# A nanobody at the surface of a phosphopantetheinyl transferase

The starting design is a nanobody that meets its target with all three binding loops, CDR1 to CDR3. The target is a 4'-phosphopantetheinyl transferase domain-containing protein from Micromonosporaceae.

Target: MTEPDGVDVWTVHLDRDVDAARWLTPGELRRAAAFGDPDGRRRFVAAHAALNGILAERLQLGPTALPLRRSPQGRPYLPGGSLHFSLAHAGDRALIAIAGRPVGVDLDHPRPGLDPQRMAARFFAPAEAARVAAAGTGAYRTYLRLWTRKEACVKAAGARLALGLRLPVTGTADGAVVRDPSGRLPGAYVVRDLPVSGPFCGAVALAGTEPAPCHHREFHHDLQRAP

Starting binder: QVQLVESGGGLVQAGGSLRLSCAASGSPDYIISMGWYRQAPGKQRELVAAIEFFRYTYYADSVKGRFTISRGNAKNTVYLQMNSLSVEDTAVYYCAADDDYLDFEELPEYELEYWGQGTQVTVSS

The two are predicted to dock like this:
């Protein structure tokens, strides 16, 4: 990370081998053991091992000794510091963002049984619902771009999701500033889409109005070895 | 504020079925997730099934294939269809809901914010 206002982002491929005991905290190991689905367990382990490797380097701590806490919604965070991070994972991918200001990242893919026009009509601003309805075969991707931008903003705000569903995020693909005209989500966010290969949409948001230079890279650390 | 009302509990013989329902009122446009927890006598409360409207449906391993959670189209209403009931399913069943982000990829050690009063399900042998 080179700019105080910028954001570092990693894309992580989650189908990989990880020595969990070397990279996860005791709490994360207990949580991994609770998964019934082996693929879900493997992907949880890989996402958190990558996060812990990145944070351990930044904090000069062992990855198993990181002072991580979880919000009531299960989101990991570091209490009290100026280092902010966000993790999102879905399917075989994760995004990890680190910044010197509040940051949110989100990533998602199409899901069986979800109707994007109906979800947008029920929950999004009317102009956004109209855009999804008009998108034809692109409706699901249009919905996912809007959804991931809103989720990133909500995570950056530390807010309840319901406060961000109506946040107008059309036209924010390239670092635009977003404000909630209703005032329910306070402040402003700089929002950017993140390219992710495959069926995914991703986005990052940072609190404030300052431009957020984004350094987006692939995670390549060998997680079968000692940190 | 959000109020959750459960119904459909009662006494049933082993092998039988029950259908629980839960309706949310007060702020239904804000409910993003709904689910069912249960607490048997002397045991800790456990997640049984949950539905996150934007992402996933989840089931505890002990109920997979026997229980189905579903949602109503025009309402913040969820149902829990419970088939092939056994004595081990006897518990107080609680509906729960949340208007915030749920990360089911992290899976469920956290509790939903809003809770119903619970409904007793008793399975006799």
């Amino acid at each position: 990370m080179t700019e105080p206002d910028g954001v570092d982002v990693w894309t992580v491929h989650l189908d990989r081998d990880v020595d969990a005991a070397r990279w996860l905290t005791p709490g994360e190991l207990r949580r991994a053991a609770a998964f019934g689905d082996p693929d879900g367990r493997r992907r949880f382990v890989a996402a958190h091992a990558a996060l812990n490797g990145i944070l351990a380097e930044r904090l000069q701590l062992g990855p198993t000794a990181l002072p991580l806490r979880r919000s009531p919604q299960g989101r990991p965070y570091l209490p009290g510091g100026s280092l902010h991070f966000s993790l999102a994972h879905a399917g075989d991918r994760a995004l990890i963002a680190i910044a010197g200001r509040p940051v949110g990242v989100d990533l998602d893919h199409p899901r069986p049984g979800l109707d994007p026009q109906r979800m947008a009509a029920r929950f999004f601003a009317p102009a956004e619902a109209a855009r999804v309805a008009a998108a034809g075969t692109g409706a699901y991707r249009t919905y996912l771009r809007l959804w991931t931008r809103k989720e990133a903003c909500v995570k950056a705000a530390g807010a309840r999701l319901a406060l961000g569903l109506r946040l107008p995020v059309t036209g924010t693909a390239d670092g635009a500033v977003v404000r909630d005209p209703s005032g329910r989500l306070p402040g402003a966010y700089v929002v950017r889409d993140l390219p992710v290969s495959g069926p995914f949409c991703g986005a990052v948001a940072l609190a404030g109005t300052e431009p957020a230079p984004c350094h987006h890279r692939e995670f390549h650390h060998d997680l079968q070895r000692a940190p | 504020q959000v109020q959750l009302v459960e119904s459909g509990g009662g006494l049933v013989q082993a092998g039988g079925s029950l259908r629980l329902s839960c309706a949310a009122s007060g702020s239904p446009d804000y409910i993003i997730s709904m689910g069912w927890y249960r607490q048997a006598p002397g045991k800790q409360r456990e997640l049984v099934a949950a539905i996150e409207f934007f992402r996933y449906t989840y089931y505890a391993d002990s109920v997979k294939g026997r229980f189905t959670i579903s949602r109503g189209n025009a309402k913040n209403t969820v149902y829990l269809q419970m088939n092939s009931l056994s004595v081990e399913d006897t518990a107080v069943y609680y509906c729960a809901a949340d208007d915030d982000y749920l990360d089911f990829e992290e899976l469920p050690e956290y509790e939903l914010e809003y809770w119903g009063q619970g409904t007793q399900v008793t399975v006799s042998s």

Every structure and binding effect here is computed, not measured. Numbering runs sequentially along each chain, without an antibody scheme.

The binder's Phe54 rests on a hydrophobic patch around target Met119 and Phe123, while its acidic CDR3 forms salt bridges with target Arg31 and Arg160. Each mutant is built from, and compared with, the best design so far: the incumbent.

## CDR3 and the charge at binder position 55

What happens with threonine in place of Glu106, leucine in place of Pro108 and phenylalanine in place of Tyr110?

Result: Affinity is expected to fall. Binder Glu106 had hydrogen-bonded to target His48 and His89, but the mutant cannot be placed reliably, leaving the cause uncertain.

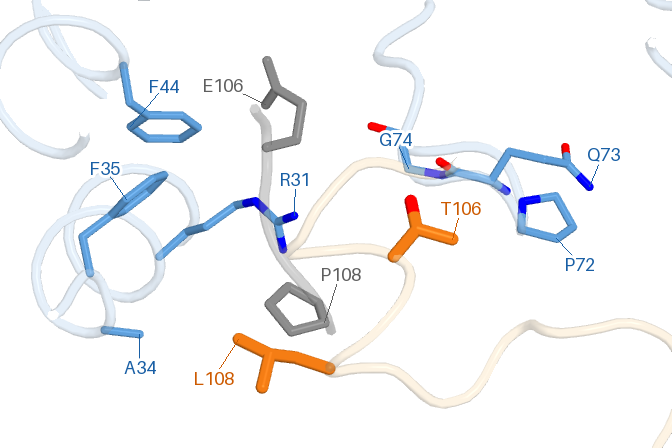
Thr106 and Leu108 overlaid on the earlier pose near target Arg31 and Phe44, with old side chains gray, new ones orange and target residues blue. Here and below, any dashes link polar atoms that lie close in one sampled model; the text counts only contacts that most of the models share.

How about aspartate in place of Arg55, serine in place of Asp99 and asparagine in place of Glu111?

Result: These mutations are expected to reduce affinity. No dependable pose emerges, though reversing the charge at position 55 plausibly turns salt bridges with target Asp106 and Asp108 into repulsion.

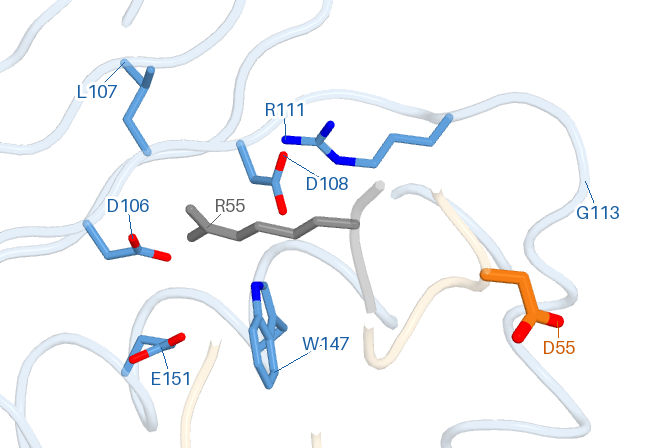
Asp55 overlaid on the earlier pose near target Asp106 and Asp108.

And isoleucine in place of Arg55, arginine in place of Asp100 and aspartate in place of Glu113?

Result: Predicted affinity drops, so the starting design remains the incumbent. The pose is uncertain, but isoleucine cannot form salt bridges, and the new arginine may repel target Arg160.

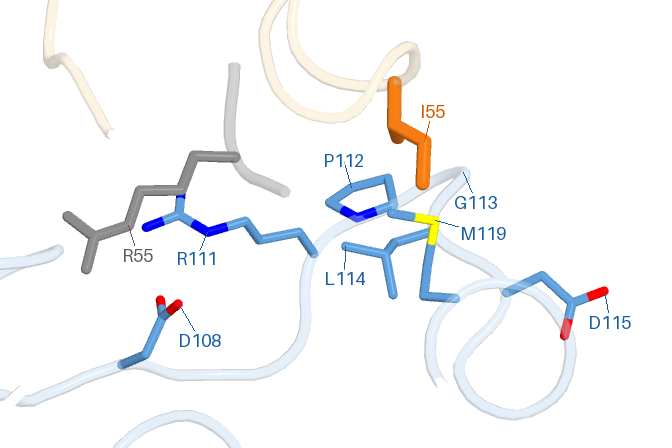
Ile55 overlaid on the earlier pose near target Asp108 and Arg111.

## Around target Phe123

What comes of glutamate in place of Tyr30, leucine in place of Ile32 and aspartate in place of Glu105?

Result: This set is expected to enhance affinity greatly, and the mutant becomes the incumbent. In a shifted pose, binder Glu30 and Leu32 both reach target Phe123. Glu30 pairs with target Arg122, and Asp105 with target Arg111. Better charge matching probably helps, though no single mutation can be credited.

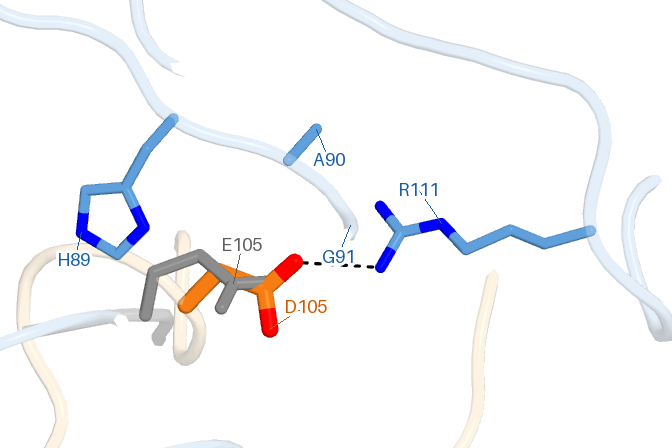
Asp105 with target His89 and Arg111.

What about leucine in place of Phe54, phenylalanine in place of Leu107 and arginine in place of Glu109?

Result: A large loss of affinity is expected. The binder shifts, and Leu54 lacks the ring's contacts with target Arg118 and Arg122. Arg109 forfeits salt bridges to target Arg31 and Arg70, which probably repel it.

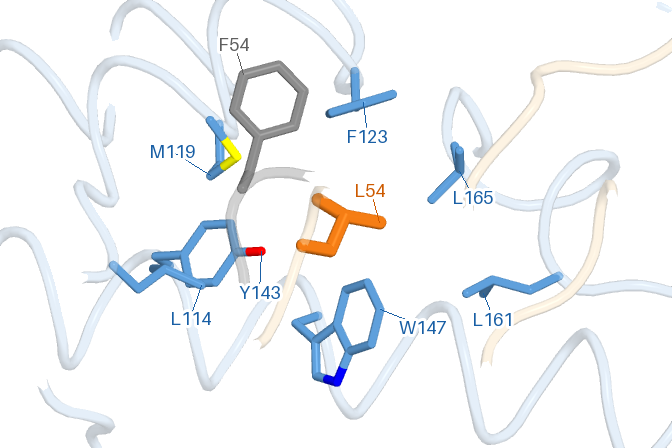
Leu54 near target Met119 and Phe123, with the old binder overlaid on the new pose.

How does the binder fare with leucine in place of Phe53, glutamate in place of Phe104 and phenylalanine in place of Tyr110?

Result: Enhanced affinity is predicted, and all three mutations carry forward. Two rings that only grazed the surface give way to apparently more useful residues: Leu53 lies against target Phe123, and Glu104 takes over the salt bridge to target Arg111. Phe110 makes no lasting contact.

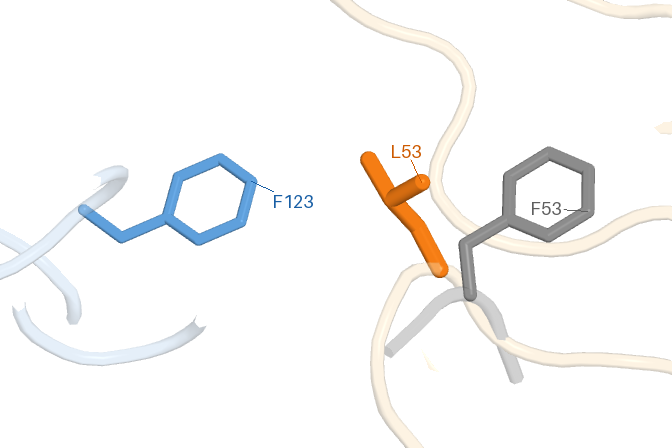
Leu53 with target Phe123.

## CDR3's acids and the tip of CDR2

What follows from glycine in place of Asp99, threonine in place of Glu106 and aspartate in place of Glu109?

Result: Expected affinity falls sharply. The pose moves, with position 99 losing its salt bridge to target Arg160 and position 106 those to target Arg31 and Arg70. Gly99's new backbone hydrogen bonds apparently cannot compensate.

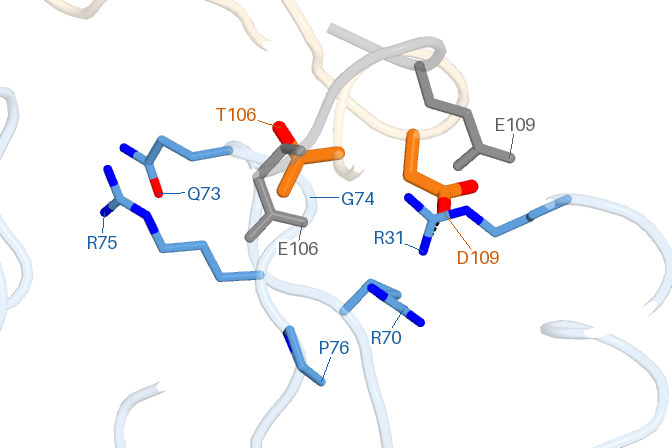
Thr106 and Asp109 with target Arg31 and Arg70.

What if we put tryptophan in place of Phe54, asparagine in place of Arg55 and leucine in place of Asp103?

Result: The combination is expected to reduce affinity greatly. Trp54 only brushes the helix that phenylalanine lay against, Asn55 disengages, and Leu103 cannot pair with target Arg75.

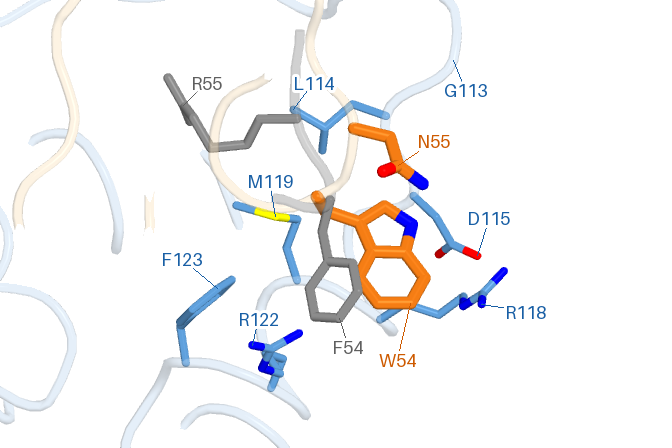
Trp54 and Asn55 with target Arg118, Met119 and Phe123.

And glycine in place of Arg55, threonine in place of Glu106 and aspartate in place of Glu109?

Result: Much weaker binding is predicted. Glycine gives up arginine's packing against target Leu114, Met119 and Trp147 and its hydrogen bond to target Tyr143. Asp109 bridges target Arg31 and Arg70, so the other two mutations seem likelier causes.

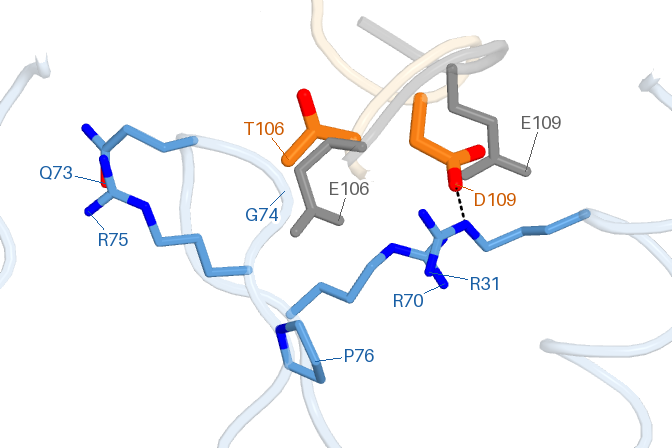
Thr106 and Asp109 near target Arg31, Arg70 and Gly74.

What is the effect of valine in place of Tyr101, arginine in place of Glu104 and methionine in place of Glu106?

Result: Modelled affinity declines steeply. The binder shifts, and small Val101 misses tyrosine's contacts with target Met119, Trp147 and Leu165. Arg104 puts a positive charge beside target Arg111, likely replacing attraction with repulsion.

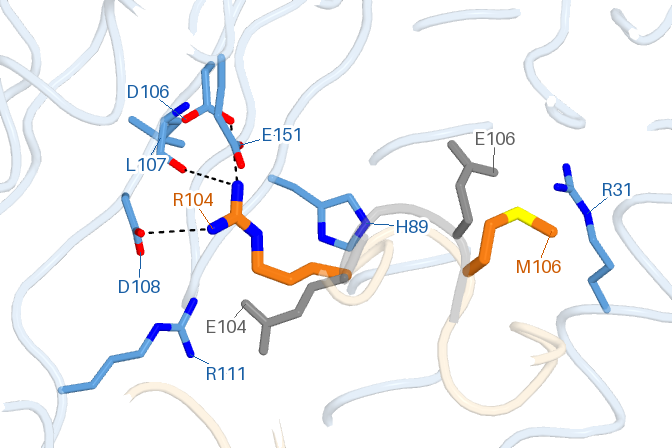
Met106 and Arg104 with target Arg31 and Arg111.

How about leucine in place of Phe54, phenylalanine in place of Leu102 and glutamate in place of Asp103?

Result: Affinity is expected to be far lower. As the pose changes, Leu54 moves toward target Trp147 and loses a backbone hydrogen bond to target Asp115. Glu103 trades target Arg75 for Lys155. Even conservative mutations can apparently reseat the binder.

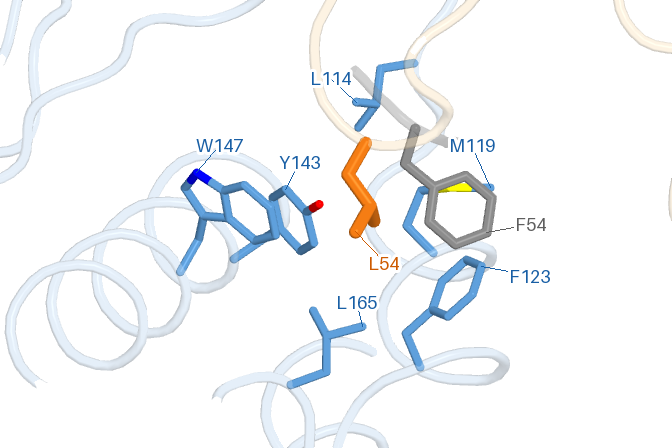
Leu54 near target Phe123 and Trp147, with the old binder overlaid on the new pose.

## Around target Arg75 and Arg160

What happens with phenylalanine in place of Tyr56 and tryptophan in place of both Glu106 and Pro108?

Result: Predicted affinity is essentially unchanged, and the incumbent stays. Phe56 keeps its packing but loses a hydrogen bond to target Tyr140, while Trp108 leans on target Arg31. Trp106 spreads across target His48, Gly74, Arg75, Pro76 and Leu87, perhaps offsetting its lost salt bridges.

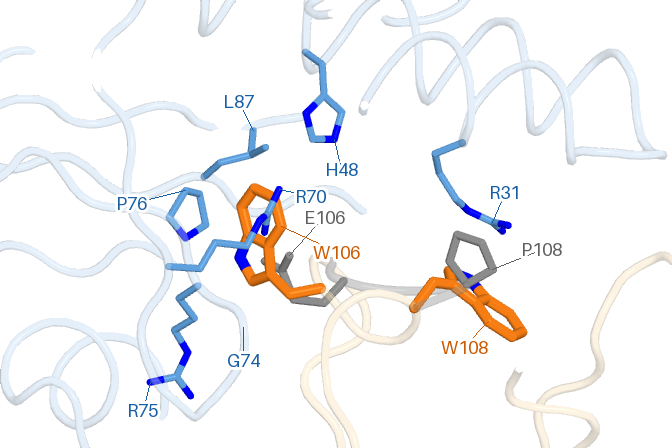
Trp106 and Trp108 with target Arg31, His48 and Pro76.

What about glutamate in place of Asp103, tryptophan in place of Glu106 and leucine in place of Glu113?

Result: This mutant is expected to bind far more weakly. The pose shifts, Trp106 settles differently, and binder Phe54 loses target Asp115 and Arg118. Yet Glu103 still pairs with target Arg75 and position 113 stays peripheral, so the contacts reveal no clear trigger.

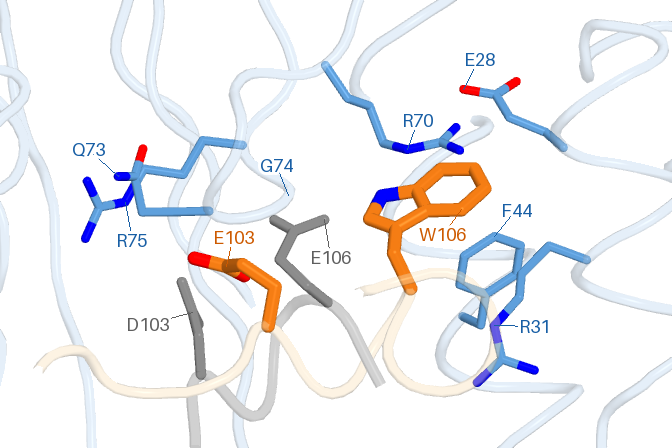
Trp106 and Glu103 with target Arg31, Phe44 and Arg75.

And tryptophan in place of Phe54, glutamate in place of Asp100 and leucine in place of Pro108?

Result: The prediction is greatly reduced affinity. With no trustworthy pose, explanations are tentative: tryptophan may fit poorly, or the longer glutamate may disturb Asp100's hydrogen bonds to the backbone of target Leu161 and Ala162.

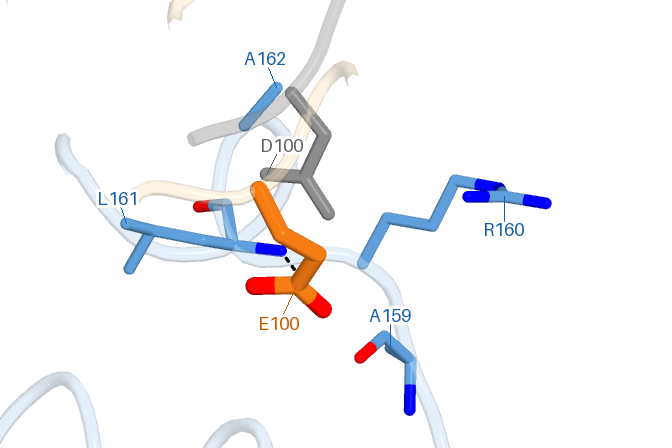
Glu100 with target Arg160, Leu161 and Ala162.

## The whole interface

The best design overall is: QVQLVESGGGLVQAGGSLRLSCAASGSPDEILSMGWYRQAPGKQRELVAAIELFRYTYYADSVKGRFTISRGNAKNTVYLQMNSLSVEDTAVYYCAADDDYLDEDELPEFELEYWGQGTQVTVSS

It carries Glu30, Leu32, Leu53, Glu104, Asp105 and Phe110. Its interface is confidently modelled, and its expected affinity is far above the starting design's.

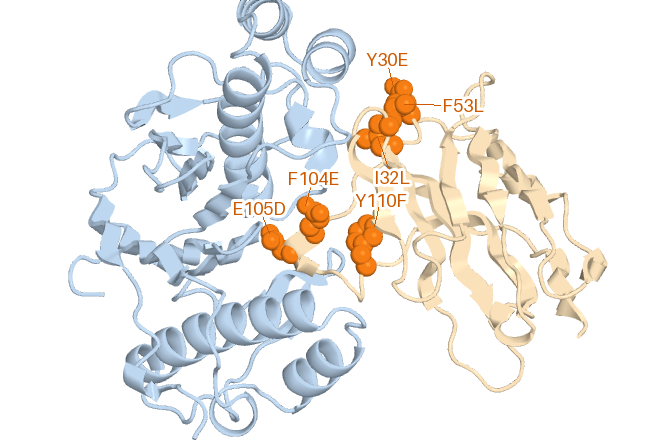
The final complex, target pale blue and binder pale orange, with side chains that differ from the start as orange spheres.

The predictions favor a binder with a hydrophobic center flanked by acids. Binder Leu32, Leu53, Phe54 and Tyr101 cover the patch around target Met119, Phe123 and Trp147, while binder Arg55 adds a long side chain that both packs and hydrogen-bonds. Acids at binder positions 30, 98, 99, 103 to 106 and 109 meet the target's arginines and Lys155, and binder Asp100 holds the target backbone.

Because mutations came in groups, individual preferences remain inferences. Still, the predictions argue against replacing binder Phe54 or Arg55, shrinking Tyr101, or putting positive charge at 100, 104 or 109. Position 106 seems best left acidic, although a broadly packed tryptophan is tolerated in one combination.